Q: What is the target, and where is its site?

A: It is ribonuclease R from Gammaproteobacteria, possibly just one domain. The site spans helices and loops, mixing acidic side chains with exposed leucines. All structures and binding effects here come from computation, not laboratory measurement.

Q: Here is the target sequence: MSKDPFQEREAEKYENPIPSREFILAHLEKREKPASREELAAEMNIQGDEQLEALRRRLRAMERDGQLVFTRRQCYVLPERLDLLAR

The starting antibody Fv, numbered sequentially along each chain, is: VH: EVQLVESGGGLVQPGGSLRLSCAASGFSIFAHHISWVRQAPGKGLEWVASIRIYTLKIDYADSVKGRFTISADTSKNTAYLQMNSLRAEDTAVYYCARLVSKEGIFLLWGQGTLVTVSS VL: DIQMTQSPSSLSASVGDRVTITCRASQDITKNLAWYQQKPGKAPKLLIYSASSLLSGVPSRFSGSGSGTDFTLTISSLQPEDFATYYCQQSLSYPLTFGQGTKVEIK

Structure prediction before any mutation:
Amino acid sequence: MSKDPFQEREAEKYENPIPSREFILAHLEKREKPASREELAAEMNIQGDEQLEALRRRLRAMERDGQLVFTRRQCYVLPERLDLLAR
Amino acid sequence: EVQLVESGGGLVQPGGSLRLSCAASGFSIFAHHISWVRQAPGKGLEWVASIRIYTLKIDYADSVKGRFTISADTSKNTAYLQMNSLRAEDTAVYYCARLVSKEGIFLLWGQGTLVTVSS
Amino acid sequence: DIQMTQSPSSLSASVGDRVTITCRASQDITKNLAWYQQKPGKAPKLLIYSASSLLSGVPSRFSGSGSGTDFTLTISSLQPEDFATYYCQQSLSYPLTFGQGTKVEIK
Repeated sequence: MSKDPFQEREAEKYENPIPSREFILAHLEKREKPASREELAAEMNIQGDEQLEALRRRLRAMERDGQLVFTRRQCYVLPERLDLLAR
Repeated sequence: EVQLVESGGGLVQPGGSLRLSCAASGFSIFAHHISWVRQAPGKGLEWVASIRIYTLKIDYADSVKGRFTISADTSKNTAYLQMNSLRAEDTAVYYCARLVSKEGIFLLWGQGTLVTVSS
Repeated sequence: DIQMTQSPSSLSASVGDRVTITCRASQDITKNLAWYQQKPGKAPKLLIYSASSLLSGVPSRFSGSGSGTDFTLTISSLQPEDFATYYCQQSLSYPLTFGQGTKVEIK
């Protein structure tokens, strides 16, 4: 199980940290297929109401910042995956 | 509009240094893989370096290892190529390109910037 | 390192001709092969990836085939805008390497 190389940075900023944006992107790259928020939480072992809400907010912020794409099937995917997909 | 724009090319003497910039717009470099590919005048294409920011993975061609450094500044949405100890054979148009990592292909390219290394 | 060799180095053709360019890898790269078009003074443009997958927006007269070590780019009916230099590129492993190019010129 890989660890978040940015875990210390996150712990310095947040009392109850969740995986960094970098870790989330690396996870999606390894996974390759789109993942729902629930799948990401399970796969990254994120538990607790506060942490799950933090994940939801981080995913929305990453999408707003252009770092993730949210699909109509309510899944997240790396932006590069859409470059080659047929519509 | 999604684009890459290179800058920083020019004339430099052998042994000199230059820093190239690759400014991205319309997408975040944080979630992508940025590469430099060069083309000597009248010659073919040569991959030079790649950076994958969110995994901290950097790769270099053997011909430039130890002399060139690729980096990125996500706050400026810009990648860089620091070129030191330049040689005549480094003379080329330098392209910044976005690598699609699974397929290993260069989908988005900038316009290129010319680096000339000459006495 | 995987060496890529294109053939021919240049060719002359007329509008409407069928053009075939070949690319050979120094080792088995399965279907990890891309084709690019480059016009003078411009950056390369991706045409085909994974040996035979046509990028969206590329005219259907372009096609790619092959697997392993031998690959072909075909232009079924050459158009005036197709006069350019074409490059193959292997995508199996670093260093990513290109063929030396094939210049397609007007006859």

What happens when trial 1 changes VH tyrosine 54 to arginine and VH lysine 102 to histidine?

A: Tyr54 lies against the target's Glu22, Leu25, Ala26 and Glu29, hydrogen-bonding to Glu29. Lys102 touches target Arg81 and forms a salt bridge with Glu32. The pair ranks far lower than the starting design, our first incumbent. No reliable pose emerges, and neither mutation can be blamed separately.

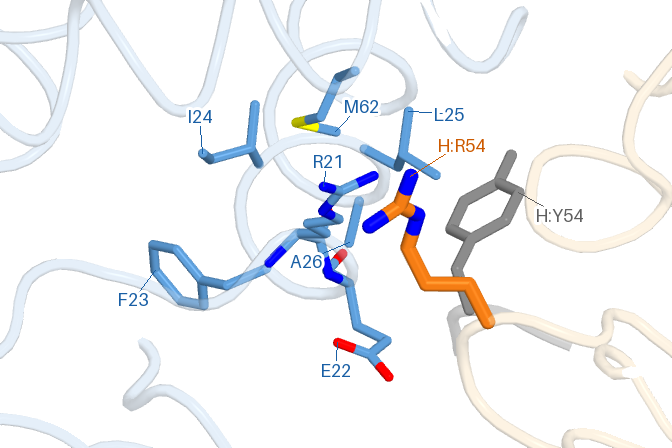
VH tyrosine 54 to arginine, overlaid on the earlier pose near target Glu22, Leu25 and Ala26, with the old side chain gray, the new orange and target residues blue. The close-ups each come from a single predicted structure, whose polar contacts are dashed; only those that persist from model to model count as bonds in the text.

Q: Trial 2 changes VH tyrosine 54 to aspartate. How does it fare?

A: This replaces the same CDR-H2 ring, which spans Glu22 to Glu29. Predicted affinity decreases sharply, and the pose is uncertain. Aspartate probably covers too little surface while bringing negative charge near two glutamates.

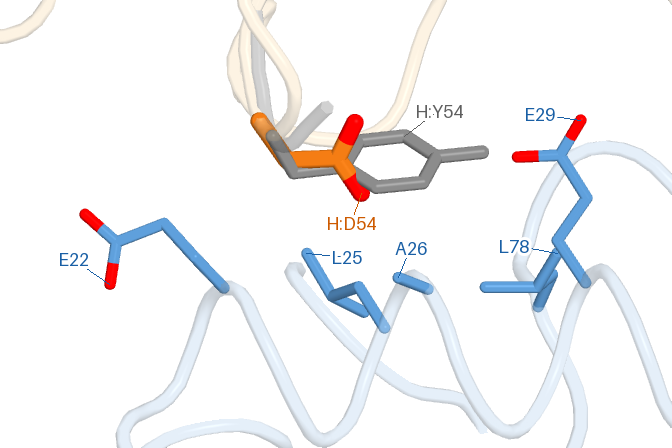
VH tyrosine 54 to aspartate, overlaid on the earlier pose near target Glu22, Leu25 and Glu29.

Q: What about VH leucine 107 to asparagine in trial 3?

A: Leu107, in CDR-H3, rests against target Asp83. The variant is predicted to bind worse. Asn107 hydrogen-bonds to Asp83 and the Glu80 backbone, and VH Ser28 gains contacts, but VH Phe30, Ala31 and Leu56 lose touch with target Arg21, Pro79 and Phe6, respectively. The lost packing may outweigh the new bonds.

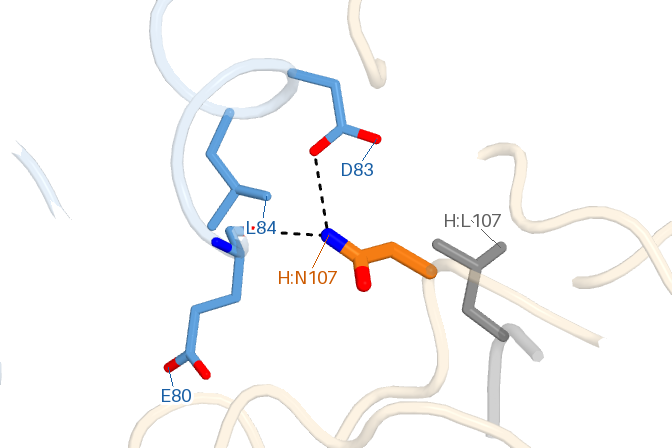
VH leucine 107 to asparagine, with target Glu80, Asp83 and Leu84.

Q: And trial 4, VH tyrosine 54 to leucine?

A: Tyrosine both covers Leu25 and Ala26 and bonds to Glu29. Leucine is predicted to weaken binding greatly, leaving no dependable pose. Hydrophobicity alone seems insufficient here.

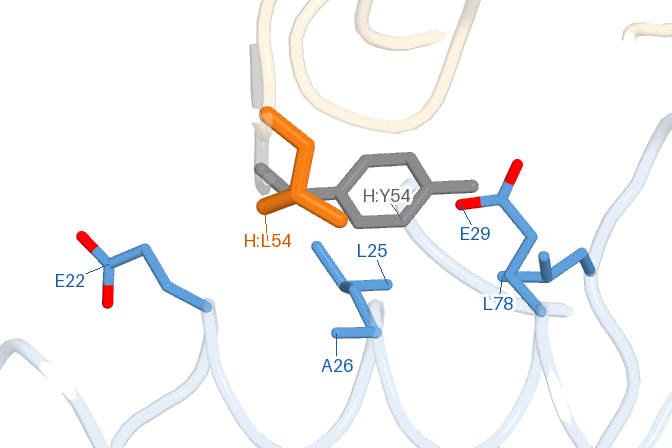
VH tyrosine 54 to leucine, with target Leu25, Ala26 and Glu29.

Q: Trial 5 changes VH valine 100 to histidine. What follows?

A: Val100, in CDR-H3, only grazes target Glu80, Arg81 and Leu84. Predicted affinity increases, making this the incumbent. His100 hydrogen-bonds to the Glu80 backbone and fits against Glu80, Asp83 and Leu84. The VH Lys102 backbone also bonds to Glu80, and VH Leu107 reaches Leu84. This closer fit apparently outweighs losing two salt bridges, from VH Lys102 to Glu32 and VH Glu103 to Arg81.

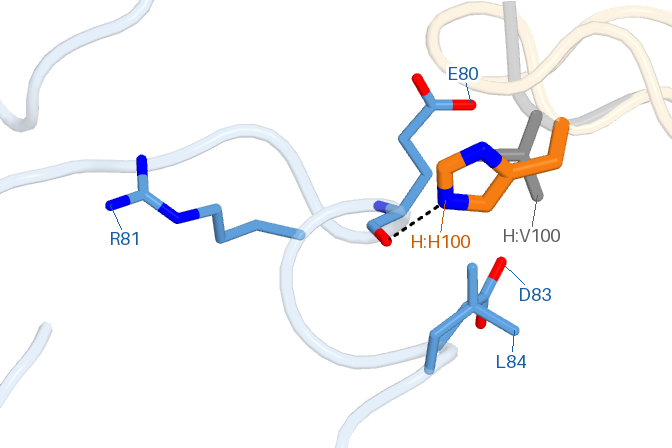
VH valine 100 to histidine, with target Glu80, Asp83 and Leu84.

Q: How does VH tyrosine 54 to methionine do in trial 6?

A: The tyrosine still touches Glu22, Leu25, Ala26 and Glu29. With methionine, the design is predicted to bind much more weakly. Met54 reaches only Leu25, and the VH Lys102 backbone loses its bond to Glu80. Together, the replacements suggest this position needs a broad ring, its hydroxyl, or both.

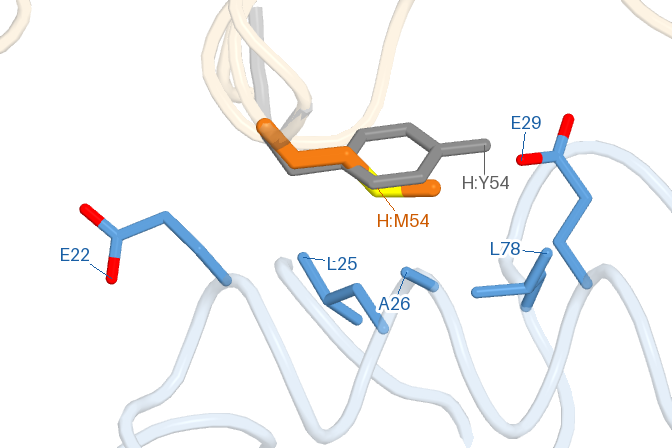
VH tyrosine 54 to methionine, with target Glu22, Leu25 and Glu29.

Q: What does VH arginine 52 to lysine do in trial 7?

A: Arg52, in CDR-H2, leans on target Glu29 and forms a salt bridge with it. The variant is predicted to bind more tightly and becomes the incumbent. Lys52 keeps the bridge without the packing, so the contacts do not explain the gain.

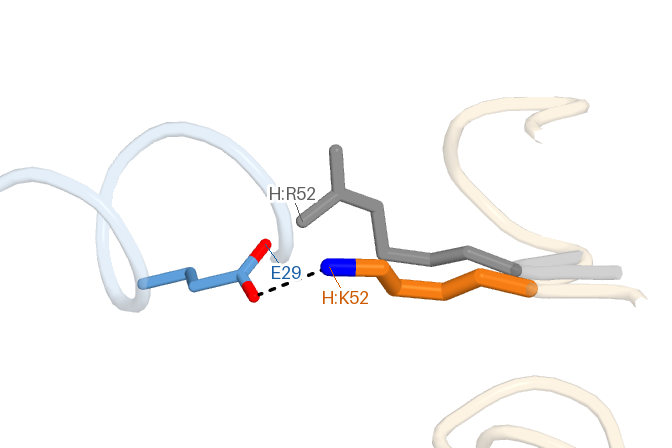
VH arginine 52 to lysine, with target Glu29.

Q: And VH serine 101 to threonine, in trial 8?

A: Ser101 hydrogen-bonds to target Glu80 through its backbone. Predicted affinity is essentially unchanged, so serine stays. Thr101 keeps that bond and adds another to Glu80, while VH His32 and Lys52 gain packing. Extra contacts need not raise a ranking.

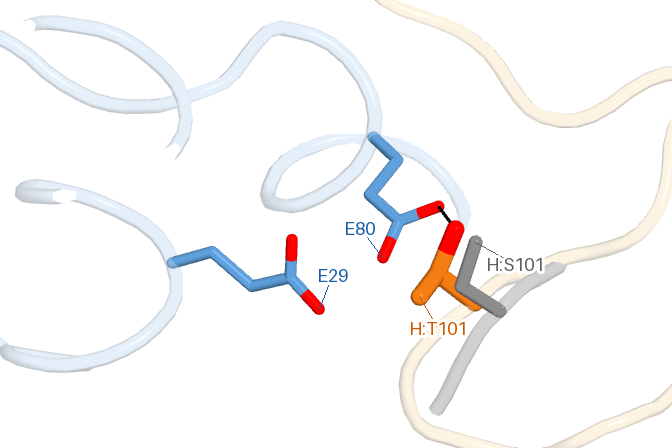
VH serine 101 to threonine, with target Glu29 and Glu80.

Q: Trial 9 pairs VH phenylalanine 30 to leucine with VH alanine 31 to proline. What is the result?

A: In CDR-H1, Phe30 contacts target Arg21, Glu22, Leu25 and Gln67, while Ala31 meets Gln67 and Pro79. The pair is predicted to strengthen binding, and both mutations enter the incumbent. Leu30 keeps the same partners, Pro31 adds Leu25, and VH Ser28 now hydrogen-bonds to Gln67. Proline may steady the loop, or leucine may fit better; their contributions are not separated.

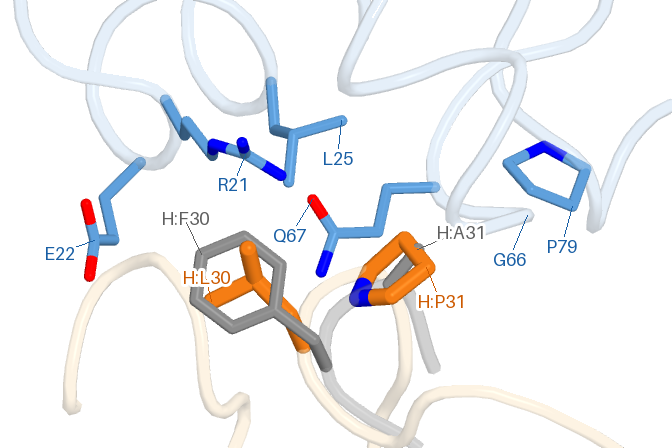
VH phenylalanine 30 to leucine and alanine 31 to proline, with target Arg21, Leu25, Gln67 and Pro79.

Q: What of trial 10, VH leucine 30 to glutamate?

A: Leu30 nestles among Arg21, Glu22, Leu25 and Gln67. The mutation ranks far lower. Glu30 touches only Gln67, hydrogen-bonding to it as VH Ser28 loses its own bond there. Lost hydrophobic packing and repulsion from nearby target Glu22 are the likely costs.

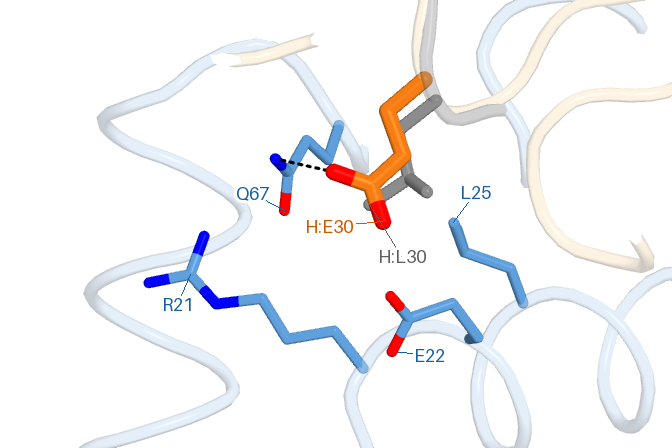
VH leucine 30 to glutamate, with target Arg21, Glu22, Leu25 and Gln67.

Q: Trial 11 changes VH lysine 102 to leucine. How does that compare?

A: Lys102 holds target Glu80 by a backbone hydrogen bond. Leucine is predicted to bind worse. It merely brushes Glu80 and Arg81, and VH Ile105 loses Leu84, although VH Ser101 gains a bond to Glu80. The side chain may influence how the loop sits, even when the backbone makes the contact.

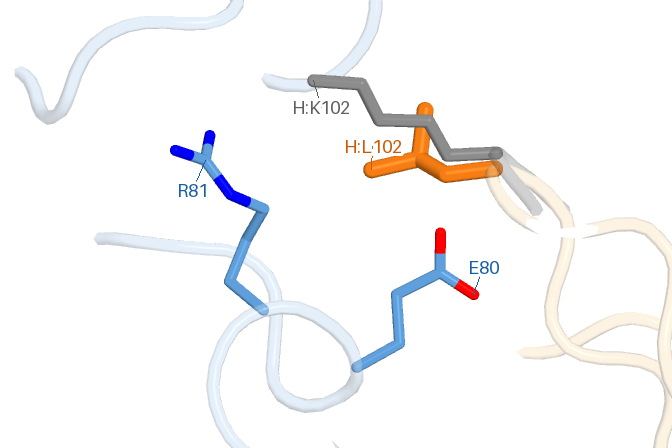
VH lysine 102 to leucine, with target Glu80 and Arg81.

Q: What happens in trial 12, with VH proline 31 to threonine and VH histidine 100 to asparagine?

A: Pro31 touches Leu25, Gln67 and Pro79; His100 bonds to the Glu80 backbone and contacts Asp83 and Leu84. Predicted affinity decreases steeply. Thr31 keeps proline's partners, while Asn100 keeps the bond and trades packing for a hydrogen bond to Asp83. VH Leu30 loses Gln67, and VH Lys102 loses Glu80. Either loop could be responsible.

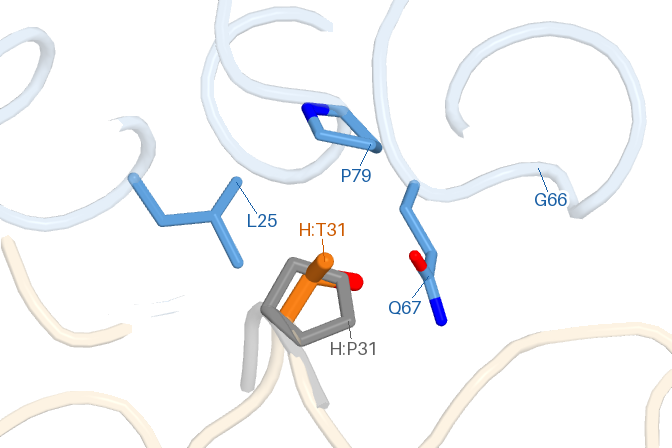
VH proline 31 to threonine, with target Leu25, Gln67 and Pro79.

Q: And VH histidine 100 to phenylalanine, in trial 13?

A: His100 sits against Glu80, Asp83 and Leu84, bonded to the Glu80 backbone. This variant is predicted to bind far more weakly and has no trustworthy pose. Phenylalanine's larger ring cannot make that hydrogen bond and probably suits the acidic surroundings poorly.

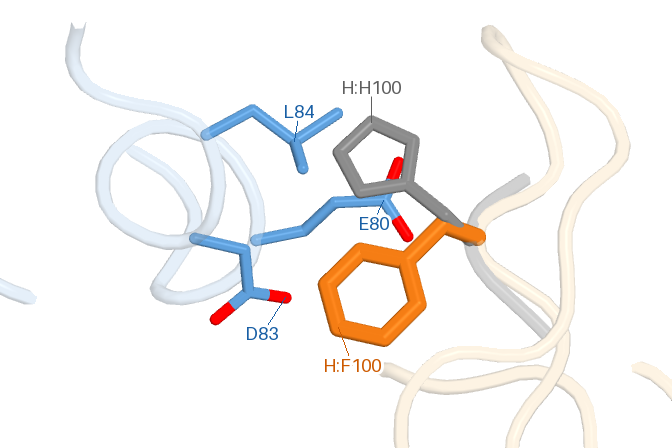
VH histidine 100 to phenylalanine, overlaid on the earlier pose near target Glu80, Asp83 and Leu84.

Q: Trial 14 combines VL serine 93 to isoleucine with VL tyrosine 94 to phenylalanine. What is the effect?

A: Neither CDR-L3 residue has a lasting contact with the target. The pair ranks about level with the incumbent and is not kept. The replacements make no stable contact either, which likely explains the indifference.

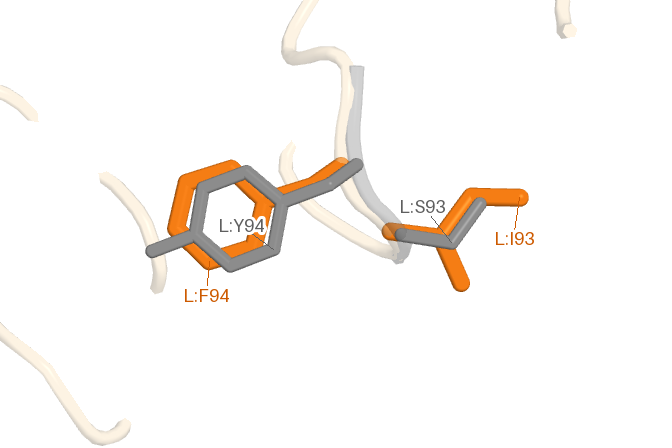
VL serine 93 to isoleucine and tyrosine 94 to phenylalanine, with no target residue close enough to draw.

Q: How about VH isoleucine 105 to leucine with VL serine 56 to asparagine, in trial 15?

A: Ile105 rests on target Leu84, and Ser56, in CDR-L2, skims Arg87. Predicted binding hardly changes, and the incumbent stays. Leu105 preserves the hydrophobic contact, while Asn56 only grazes Ala86, so little seems gained or lost.

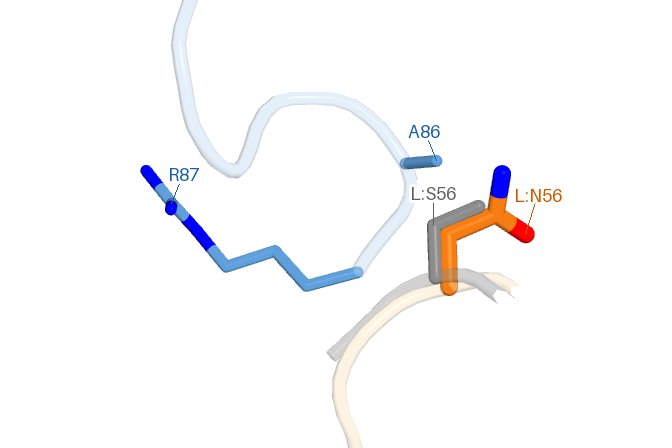
VL serine 56 to asparagine, with target Ala86 and Arg87.

Q: Trial 16 joins VH histidine 100 to asparagine with VL serine 56 to aspartate. Where does it rank?

A: His100 engages Glu80, Asp83 and Leu84, while Ser56 lightly meets Arg87. The pair ranks about the same and is not carried forward. Asn100 again hydrogen-bonds to Asp83 and the Glu80 backbone, and Asp56 settles against Ala86. A small polar residue thus seems tolerable at VH position 100. That casts suspicion on Thr31 in trial 12, though Asp56 could be compensating here.

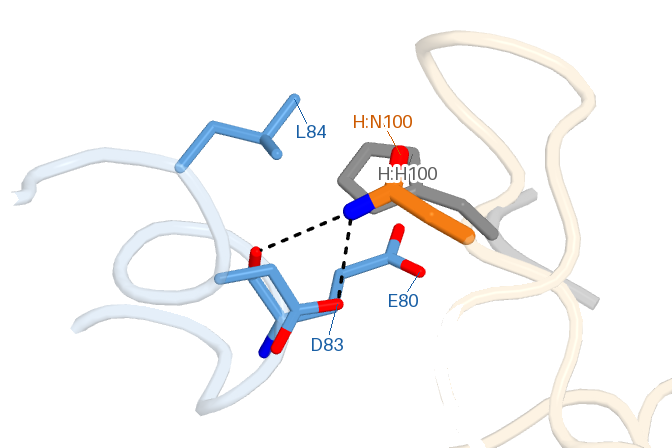
VH histidine 100 to asparagine, with target Glu80, Asp83 and Leu84.

Q: And trial 17, VH threonine 55 to leucine?

A: Thr55, in CDR-H2, scarcely reaches target Ala26. Predicted affinity holds steady, so threonine remains. Leu55 does pack against Ala26, but this small contact apparently adds little.

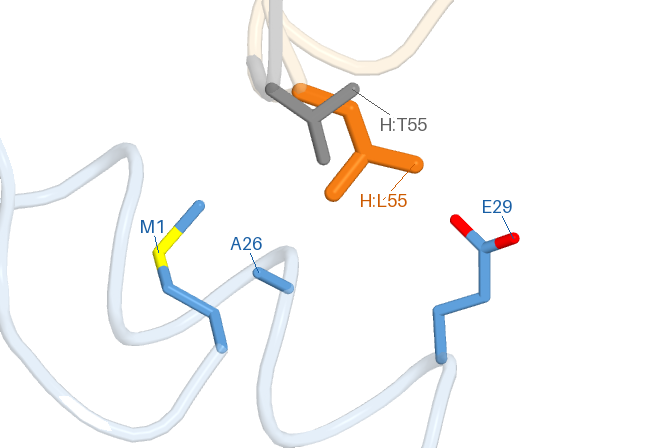
VH threonine 55 to leucine, with target Ala26 and Glu29.

Q: Which design is best overall?

A: The incumbent from trial 9, carrying VH Leu30, Pro31, Lys52 and His100. It is predicted to bind far better than the start, with a confidently modelled interface.

Its sequence is: VH: EVQLVESGGGLVQPGGSLRLSCAASGFSILPHHISWVRQAPGKGLEWVASIKIYTLKIDYADSVKGRFTISADTSKNTAYLQMNSLRAEDTAVYYCARLHSKEGIFLLWGQGTLVTVSS VL: DIQMTQSPSSLSASVGDRVTITCRASQDITKNLAWYQQKPGKAPKLLIYSASSLLSGVPSRFSGSGSGTDFTLTISSLQPEDFATYYCQQSLSYPLTFGQGTKVEIK

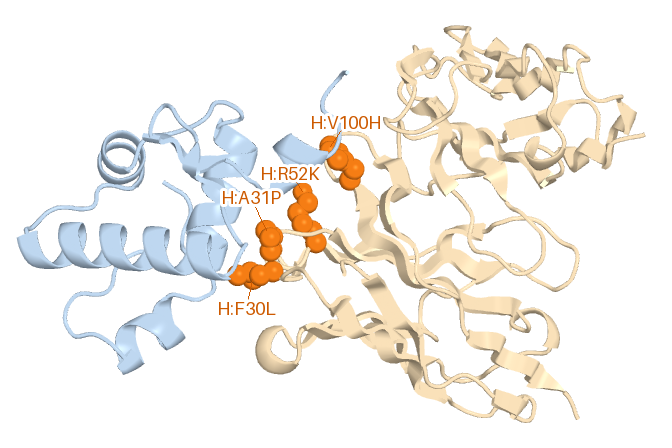
The final complex, with the target pale blue, the binder pale orange and side chains differing from the start as orange spheres.

Q: What does this target want from a binder?

A: The predictions favor an interface carried mostly by VH, across two patches. Around target Leu25 and Gln67, they favor hydrophobic Leu30 paired with Pro31, Tyr54 lying along the helix and bonding to Glu29, and Lys52 supplying positive charge to that same glutamate.

Around target Glu80, Asp83 and Leu84, they favor a polar hydrogen-bond donor at VH position 100, with histidine the best supported. VH Ser101 and Lys102 offer backbone bonds to Glu80, while hydrophobic VH Ile105 and Leu107 cover Leu84. VH Arg98 pairs with Asp83 and VL Tyr49 contacts Leu84, though neither is tested by mutation.

The predictions argue against replacing VH Tyr54, putting acidic residues at VH positions 30 or 54 near target Glu22, and introducing VH Phe100, Leu102 or Asn107. Added hydrogen bonds are a poor guide when packing is lost elsewhere.